# Minibinder designs against ribosomal protein bL21

The target is large ribosomal subunit protein bL21 from the Parcubacteria group.

Target sequence: MPIAVIKTGGKQYVVTAGKNLQIEKIEGNVGDKVVFETMLISDEKGENVEIGKPVLDNRVEGKIIKQARDRKIDIIKFKSKVRYKRINGHRQHHTQVEITKI

Starting binder: SPAELEAFFLKVLERERKKYKKKGLSQEDIDHVSSVLMPVKDMVIDLYGKKLSEEALQEGKNTLRNLVRNAFKKQYEAMLAQ

In silico complex, binder last:
Amino acid sequence: MPIAVIKTGGKQYVVTAGKNLQIEKIEGNVGDKVVFETMLISDEKGENVEIGKPVLDNRVEGKIIKQARDRKIDIIKFKSKVRYKRINGHRQHHTQVEITKI
Amino acid sequence: SPAELEAFFLKVLERERKKYKKKGLSQEDIDHVSSVLMPVKDMVIDLYGKKLSEEALQEGKNTLRNLVRNAFKKQYEAMLAQ
């Protein structure tokens, strides 16, 4: 079973075929095929390694399975003897993919 | 153990980094190979480091050695082909 290192959203992930992973948002709809920048491919024992500089011609493929947003984070601050509550939320969009081809 | 596999990986990594520095691989390329190997090292350690047999430990070590050695070899060969 081959393994690969992909790079997306400035992060590297180790993957195998059939793996689901959450990554930084990419454009597309559920069911869409995506191709990932691939840094390394190897067999499971490391005997046959391909490494890119920085990318390989062979590409890891995946399928978008979910488009979602992270939950808001509430930040509560206290200031002086008059307490006040400041709620700051931010949303990060993320994408779940299933690795379909290595 | 996970700690033993980690120590083994770092030892092999440093050996290969020094070897290929002497052979002329750029520091940028050496750092690139090293960074790509980190997530793979973590996966191998997770797979083998929880097993209770000496055979699994040795298999983990062999896998880590192969990954490091062959990744550097391929990067060096790519440099020579330019």

All structures and effects described here come from computation, not from experiment.

1. Introduced into the starting binder, V40I with R69E is predicted to be a neutral change for binding. On helix 2, V40 only grazes target V5 and L40, whereas the longer isoleucine rests against target I3. Binder P39 meanwhile loses its contact with target V5, so gain and loss may cancel. Position 69, on helix 3, has no lasting contact with either charge. The starting binder remains the incumbent, the best design so far.

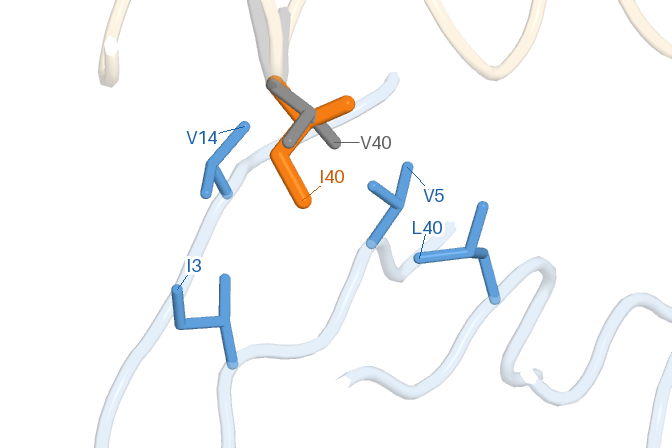
V40I near target I3, V5, V14 and L40, with the old side chain in gray, the new one in orange and target residues in blue. Each close-up shows one of several predicted models, with close polar atoms joined by dashes; the text counts only contacts that most of the models share.

2. If the binder is given T63I and N66R, it will likely bind the target much as before. Both sit on helix 3. Isoleucine lies against target K45 as threonine does. Arginine preserves the asparagine's hydrogen bond to the target K45 backbone and its contact with G46, and also reaches target E47, to no evident benefit. Neither substitution is kept.

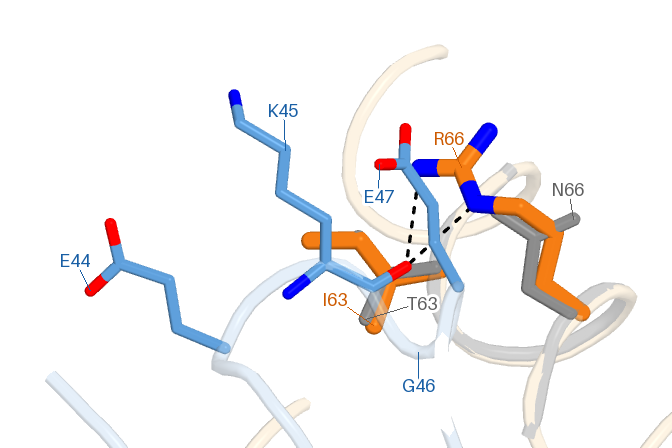
N66R and T63I beside target E44, K45, G46 and E47.

3. Predicted affinity for the V36L/N70R variant goes down. In the incumbent, V36 on helix 2 sits in a hydrophobic patch formed by target strand residues V5, M39, L40 and I51. Leucine loses the contact with V5, as does binder P39. On helix 3, arginine still touches target V49 but gives up the hydrogen bonds from N70 to the backbone of target G46 and E47. Either substitution could be responsible, and both are dropped.

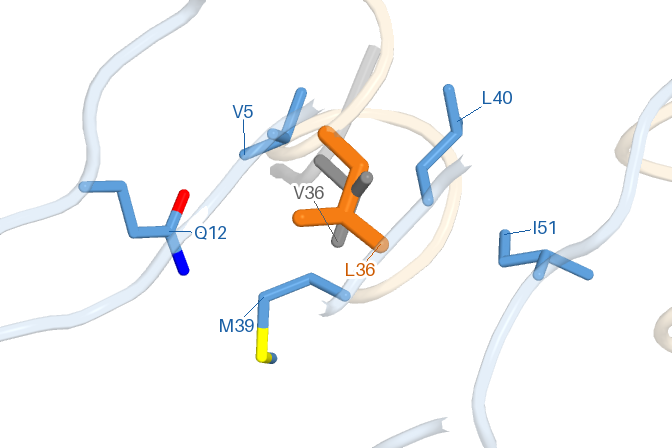
V36L among target V5, Q12, M39, L40 and I51.

4. Of the incumbent and the Q82E variant, neither is predicted to be the better binder. The glutamine in the binder's terminal loop hardly reaches target K53. Glutamate forms a salt bridge with that lysine, and binder Q75 also comes into contact with it. A charge pair at a chain end may be too mobile and solvated to add much. The incumbent stands.

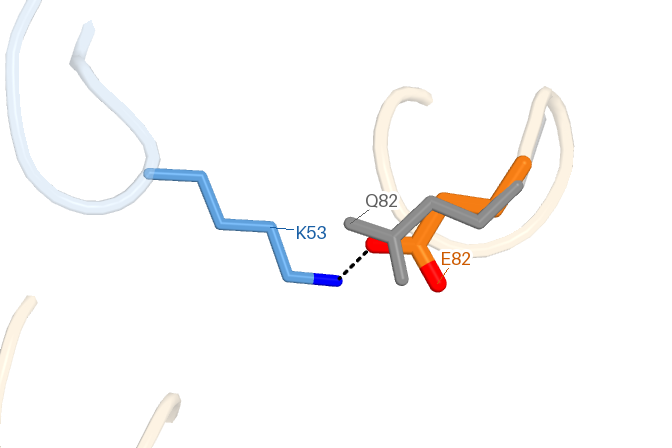
Q82E next to target K53.

5. Introduced together, V36Y and N70Y are a large setback for predicted binding. The variant cannot be placed reliably on the target, so there are no new contacts to interpret. Plausibly, tyrosine is too bulky for the patch that holds binder V36, or cannot reproduce the backbone hydrogen bonds made by binder N70, or both. The design is discarded.

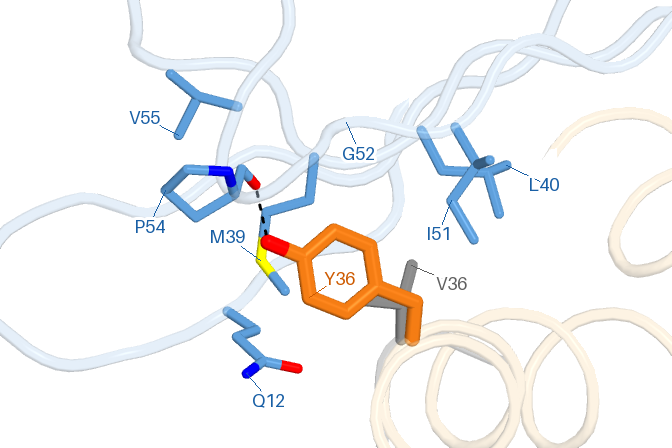
V36Y with target Q12, M39, L40, I51 and P54.

6. Given H32N and M43W, the binder will likely bind the target better. Both lie on helix 2 and keep their partners. Asparagine, like histidine, hydrogen-bonds to the target G52 backbone and touches P54, while tryptophan, like methionine, covers target I3 and V14. Binder P39 loses target V5. These contacts alone do not explain the gain, although the broad indole may bury more hydrophobic surface, or the compact amide may fit the loop better. This design becomes the incumbent.

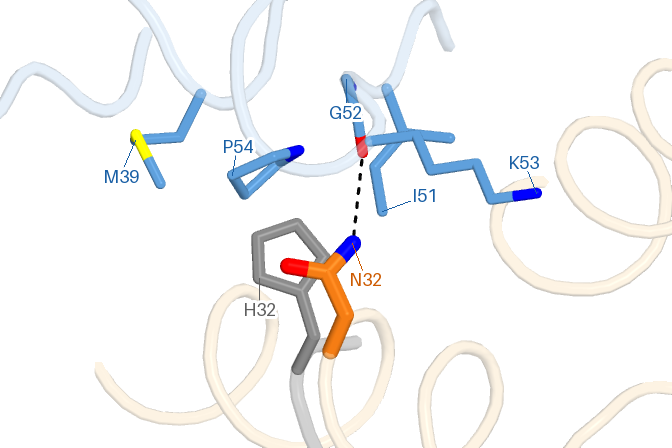
H32N near target M39, I51, G52, K53 and P54.

7. Predicted affinity for the V36T/L47K variant goes up. Threonine has nearly the shape of valine and stays against target M39, L40 and I51, though it loses V5 here. Farther along helix 2, L47 has no persistent partner, whereas lysine forms a salt bridge with E44 in a target loop. Binder W43 now touches that glutamate too. The charge pair is a plausible source of the gain, but it is not tested alone. Both substitutions are carried forward.

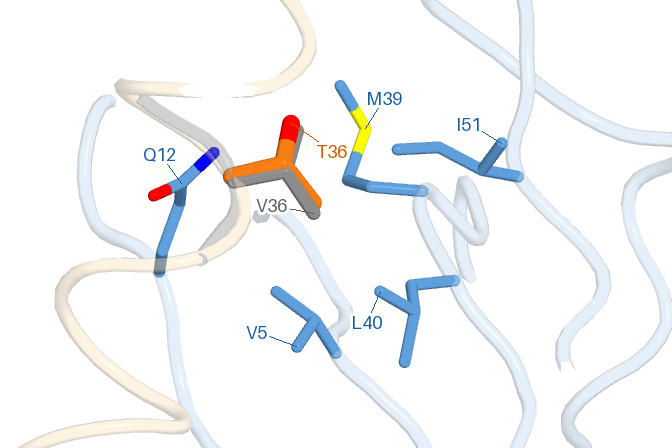
V36T among target V5, Q12, M39, L40 and I51.

8. Of the incumbent and the V33F/P39D variant, the better predicted binder is the incumbent. On helix 2, V33 touches target I51, and phenylalanine spreads onto G52 and K53 as well. Binder D29, A71 and Q75 pick up contacts nearby, but binder N32 and Q75 both lose their hydrogen bonds to the target G52 backbone, suggesting that the ring disturbs the fit. Aspartate at 39 only brushes target V5, Q12 and V14, as proline does, and may bring an unpaired charge close to a largely nonpolar surface. Neither is kept.

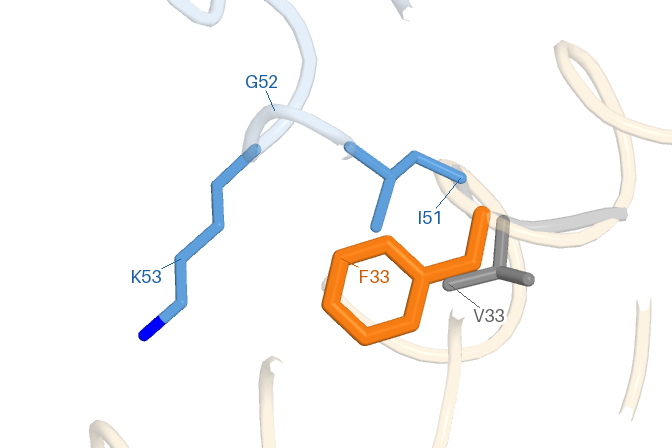
V33F beside target I51, G52 and K53.

9. Introduced into the incumbent, D29N with N66G is a predicted setback for binding. Removing the charge at 29, on helix 2, ends a salt bridge with target K53, and binder Q75 also loses that lysine. Glycine at 66 forfeits the hydrogen bond to the target K45 backbone and only skims G46 and V49. Its flexibility may also weaken helix 3. The incumbent is unchanged.

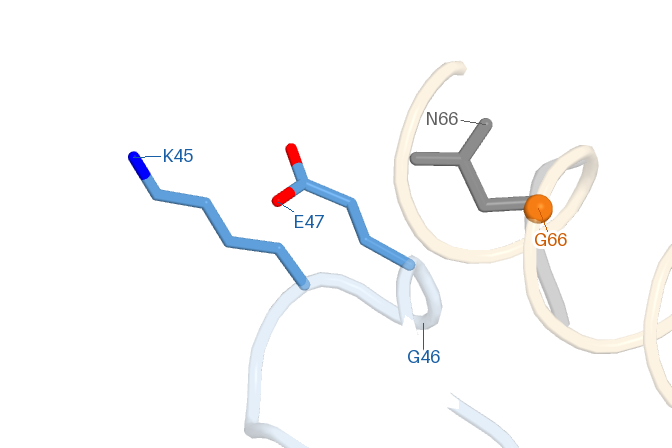
N66G beside target K45, G46 and E47.

10. If the binder is given V40Y, it will likely bind the target worse. Valine touches target L40 in the incumbent. Tyrosine adds target I3 and S42 and a hydrogen bond to the D43 backbone, but binder W43 loses target E44 and binder L67 loses target G46. The large ring may make its own contacts at the price of pushing this target loop away from the binder. Valine stays.

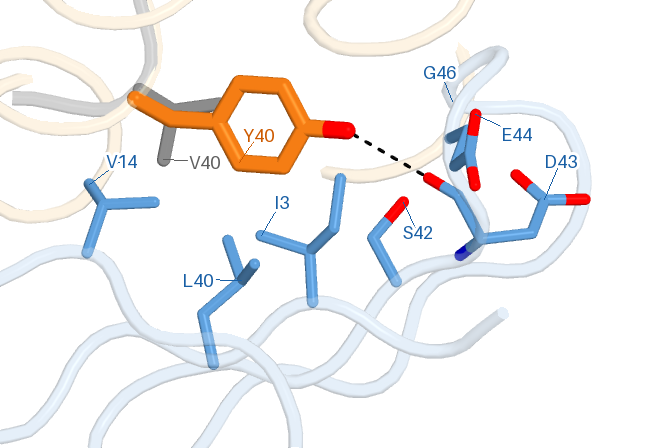
V40Y with target I3, L40, S42, D43, E44 and G46.

11. Predicted affinity for the Q75M variant stays about the same. On helix 3, glutamine hydrogen-bonds to the target G52 backbone and leans on K53. Methionine cannot donate that bond, but it keeps K53 and adds nonpolar contact with target I51. The exchange appears roughly even, and the incumbent retains Q75.

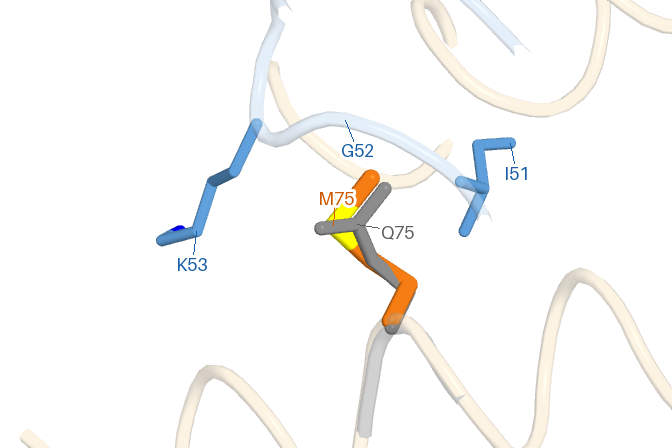
Q75M near target I51, G52 and K53.

12. Of the incumbent and the L67F variant, the better predicted binder is the variant. Leucine on helix 3 touches only target G46, whereas phenylalanine reaches target I3, S42, E44, K45 and G46. The ring seems to fill space between the strands and the loop that leucine leaves open. Elsewhere, the backbone of binder S35 gains a hydrogen bond to target Q12, while binder V40 loses target L40 and binder N70 loses its bond to target E47. The gain belongs to L67F, the sole substitution, and it joins the incumbent.

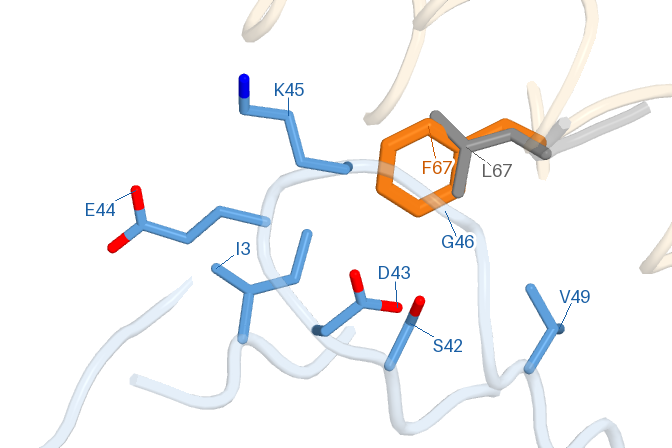
L67F among target I3, S42, E44, K45 and G46.

13. Introduced into this binder, W43I with N66E is expected to be a setback for binding. Tryptophan spans target I3, V14 and E44, of which the smaller isoleucine retains only V14. Glutamate at 66 still touches target G46 but loses the bond to the K45 backbone, consistent with its lack of a side-chain donor. Binder S35 and P39 also part from target Q12, with P39 moving onto target V14. Either substitution could hurt, and both are dropped.

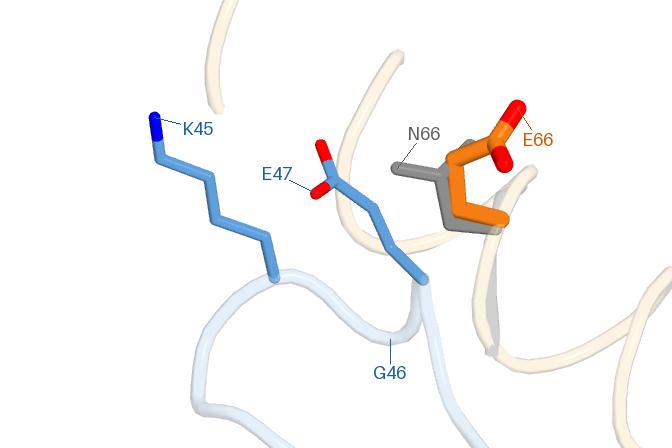
N66E beside target K45, G46 and E47.

14. Given T36M and N66Q, the binder will likely bind the target less well. In the incumbent, T36 contacts target V5, M39, L40 and I51. The longer methionine leaves V5 and L40 and extends to target P54, which binder N32 no longer touches. The hydrogen bonds from binder S35 to target Q12 and from binder Q75 to target G52 also disappear. Glutamine preserves the contacts of N66, so methionine is the likelier cause, though this is an inference. The incumbent stands.

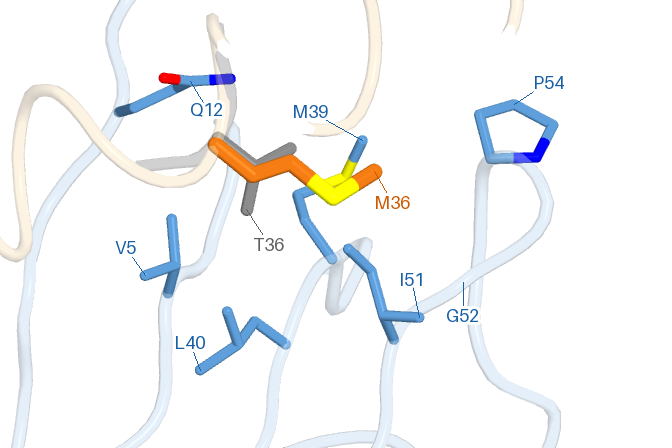
T36M among target V5, Q12, M39, L40, I51 and P54.

15. Predicted affinity for the D29L variant is essentially unchanged. In this incumbent, the aspartate on helix 2 makes only glancing contact with target K53, and leucine does the same. The salt bridge seen here earlier therefore seems dispensable, at least in this background. The substitution is not adopted.

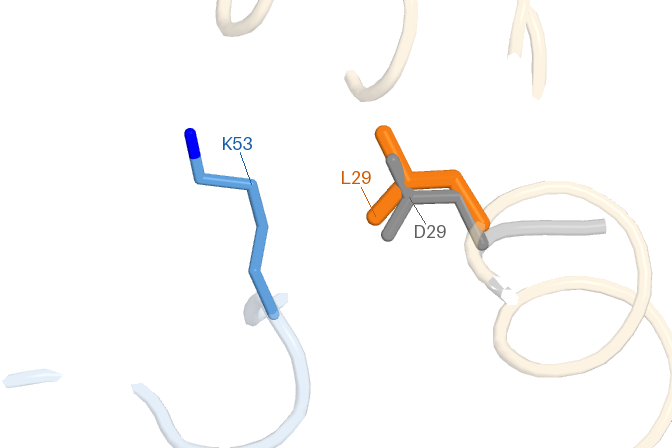
D29L next to target K53.

16. Between the incumbent and the A78L variant, neither is expected to bind better. Alanine, late in helix 3, rests against target K53, whereas leucine only grazes target I51. Binder K74 gains a salt bridge with target E50, which may offset the lost contact. Alanine stays.

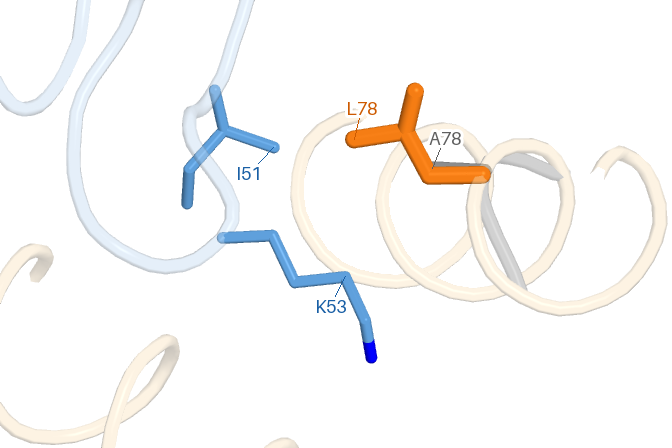
A78L near target I51 and K53.

The best overall is design 12, which carries H32N, V36T, M43W, L47K and L67F. It is predicted to bind far better than the starting binder, and its interface is modelled with confidence.

Final binder: SPAELEAFFLKVLERERKKYKKKGLSQEDIDNVSSTLMPVKDWVIDKYGKKLSEEALQEGKNTLRNFVRNAFKKQYEAMLAQ

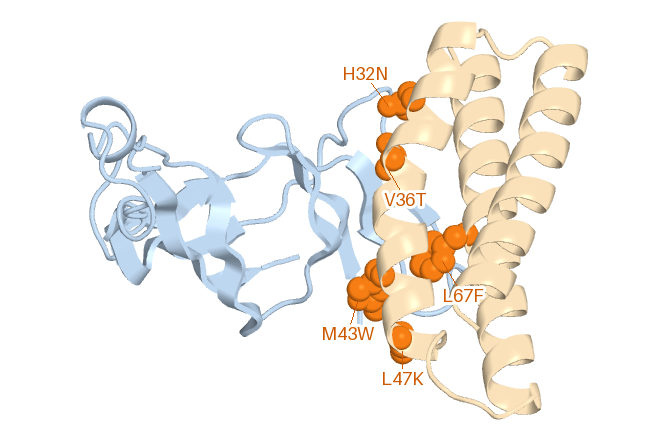
The final complex, with the target in pale blue, the binder in pale orange and side chains that differ from the start as orange spheres.

Against this target, the predictions favor a binder that covers the hydrophobic strand residues and hydrogen-bonds to the backbone of the adjoining loops. On helix 2, that means a small, beta-branched side chain at 36 for target V5, M39, L40 and I51, and a large hydrophobic one at 43 for target I3 and V14. These are flanked by a hydrogen-bond donor at 32 for target G52 and a positive charge at 47 for target E44. On helix 3, the predictions favor an aromatic ring at 67, between side chains at 66 and 70 that bond to the backbone of target K45 and G46, as asparagine does. Phenylalanine at 67 is the only gain seen in isolation, and the other preferences rest on paired substitutions.

The predictions disfavor tyrosine at binder position 40 and, less certainly, extra bulk at 33 or 36, a smaller residue at 43, and side chains at 66 or 70 that abandon the loop backbone. Substitutions at binder positions 75, 78 and 82 make little predicted difference, and added contacts are best avoided when they displace neighboring residues from the target's loops.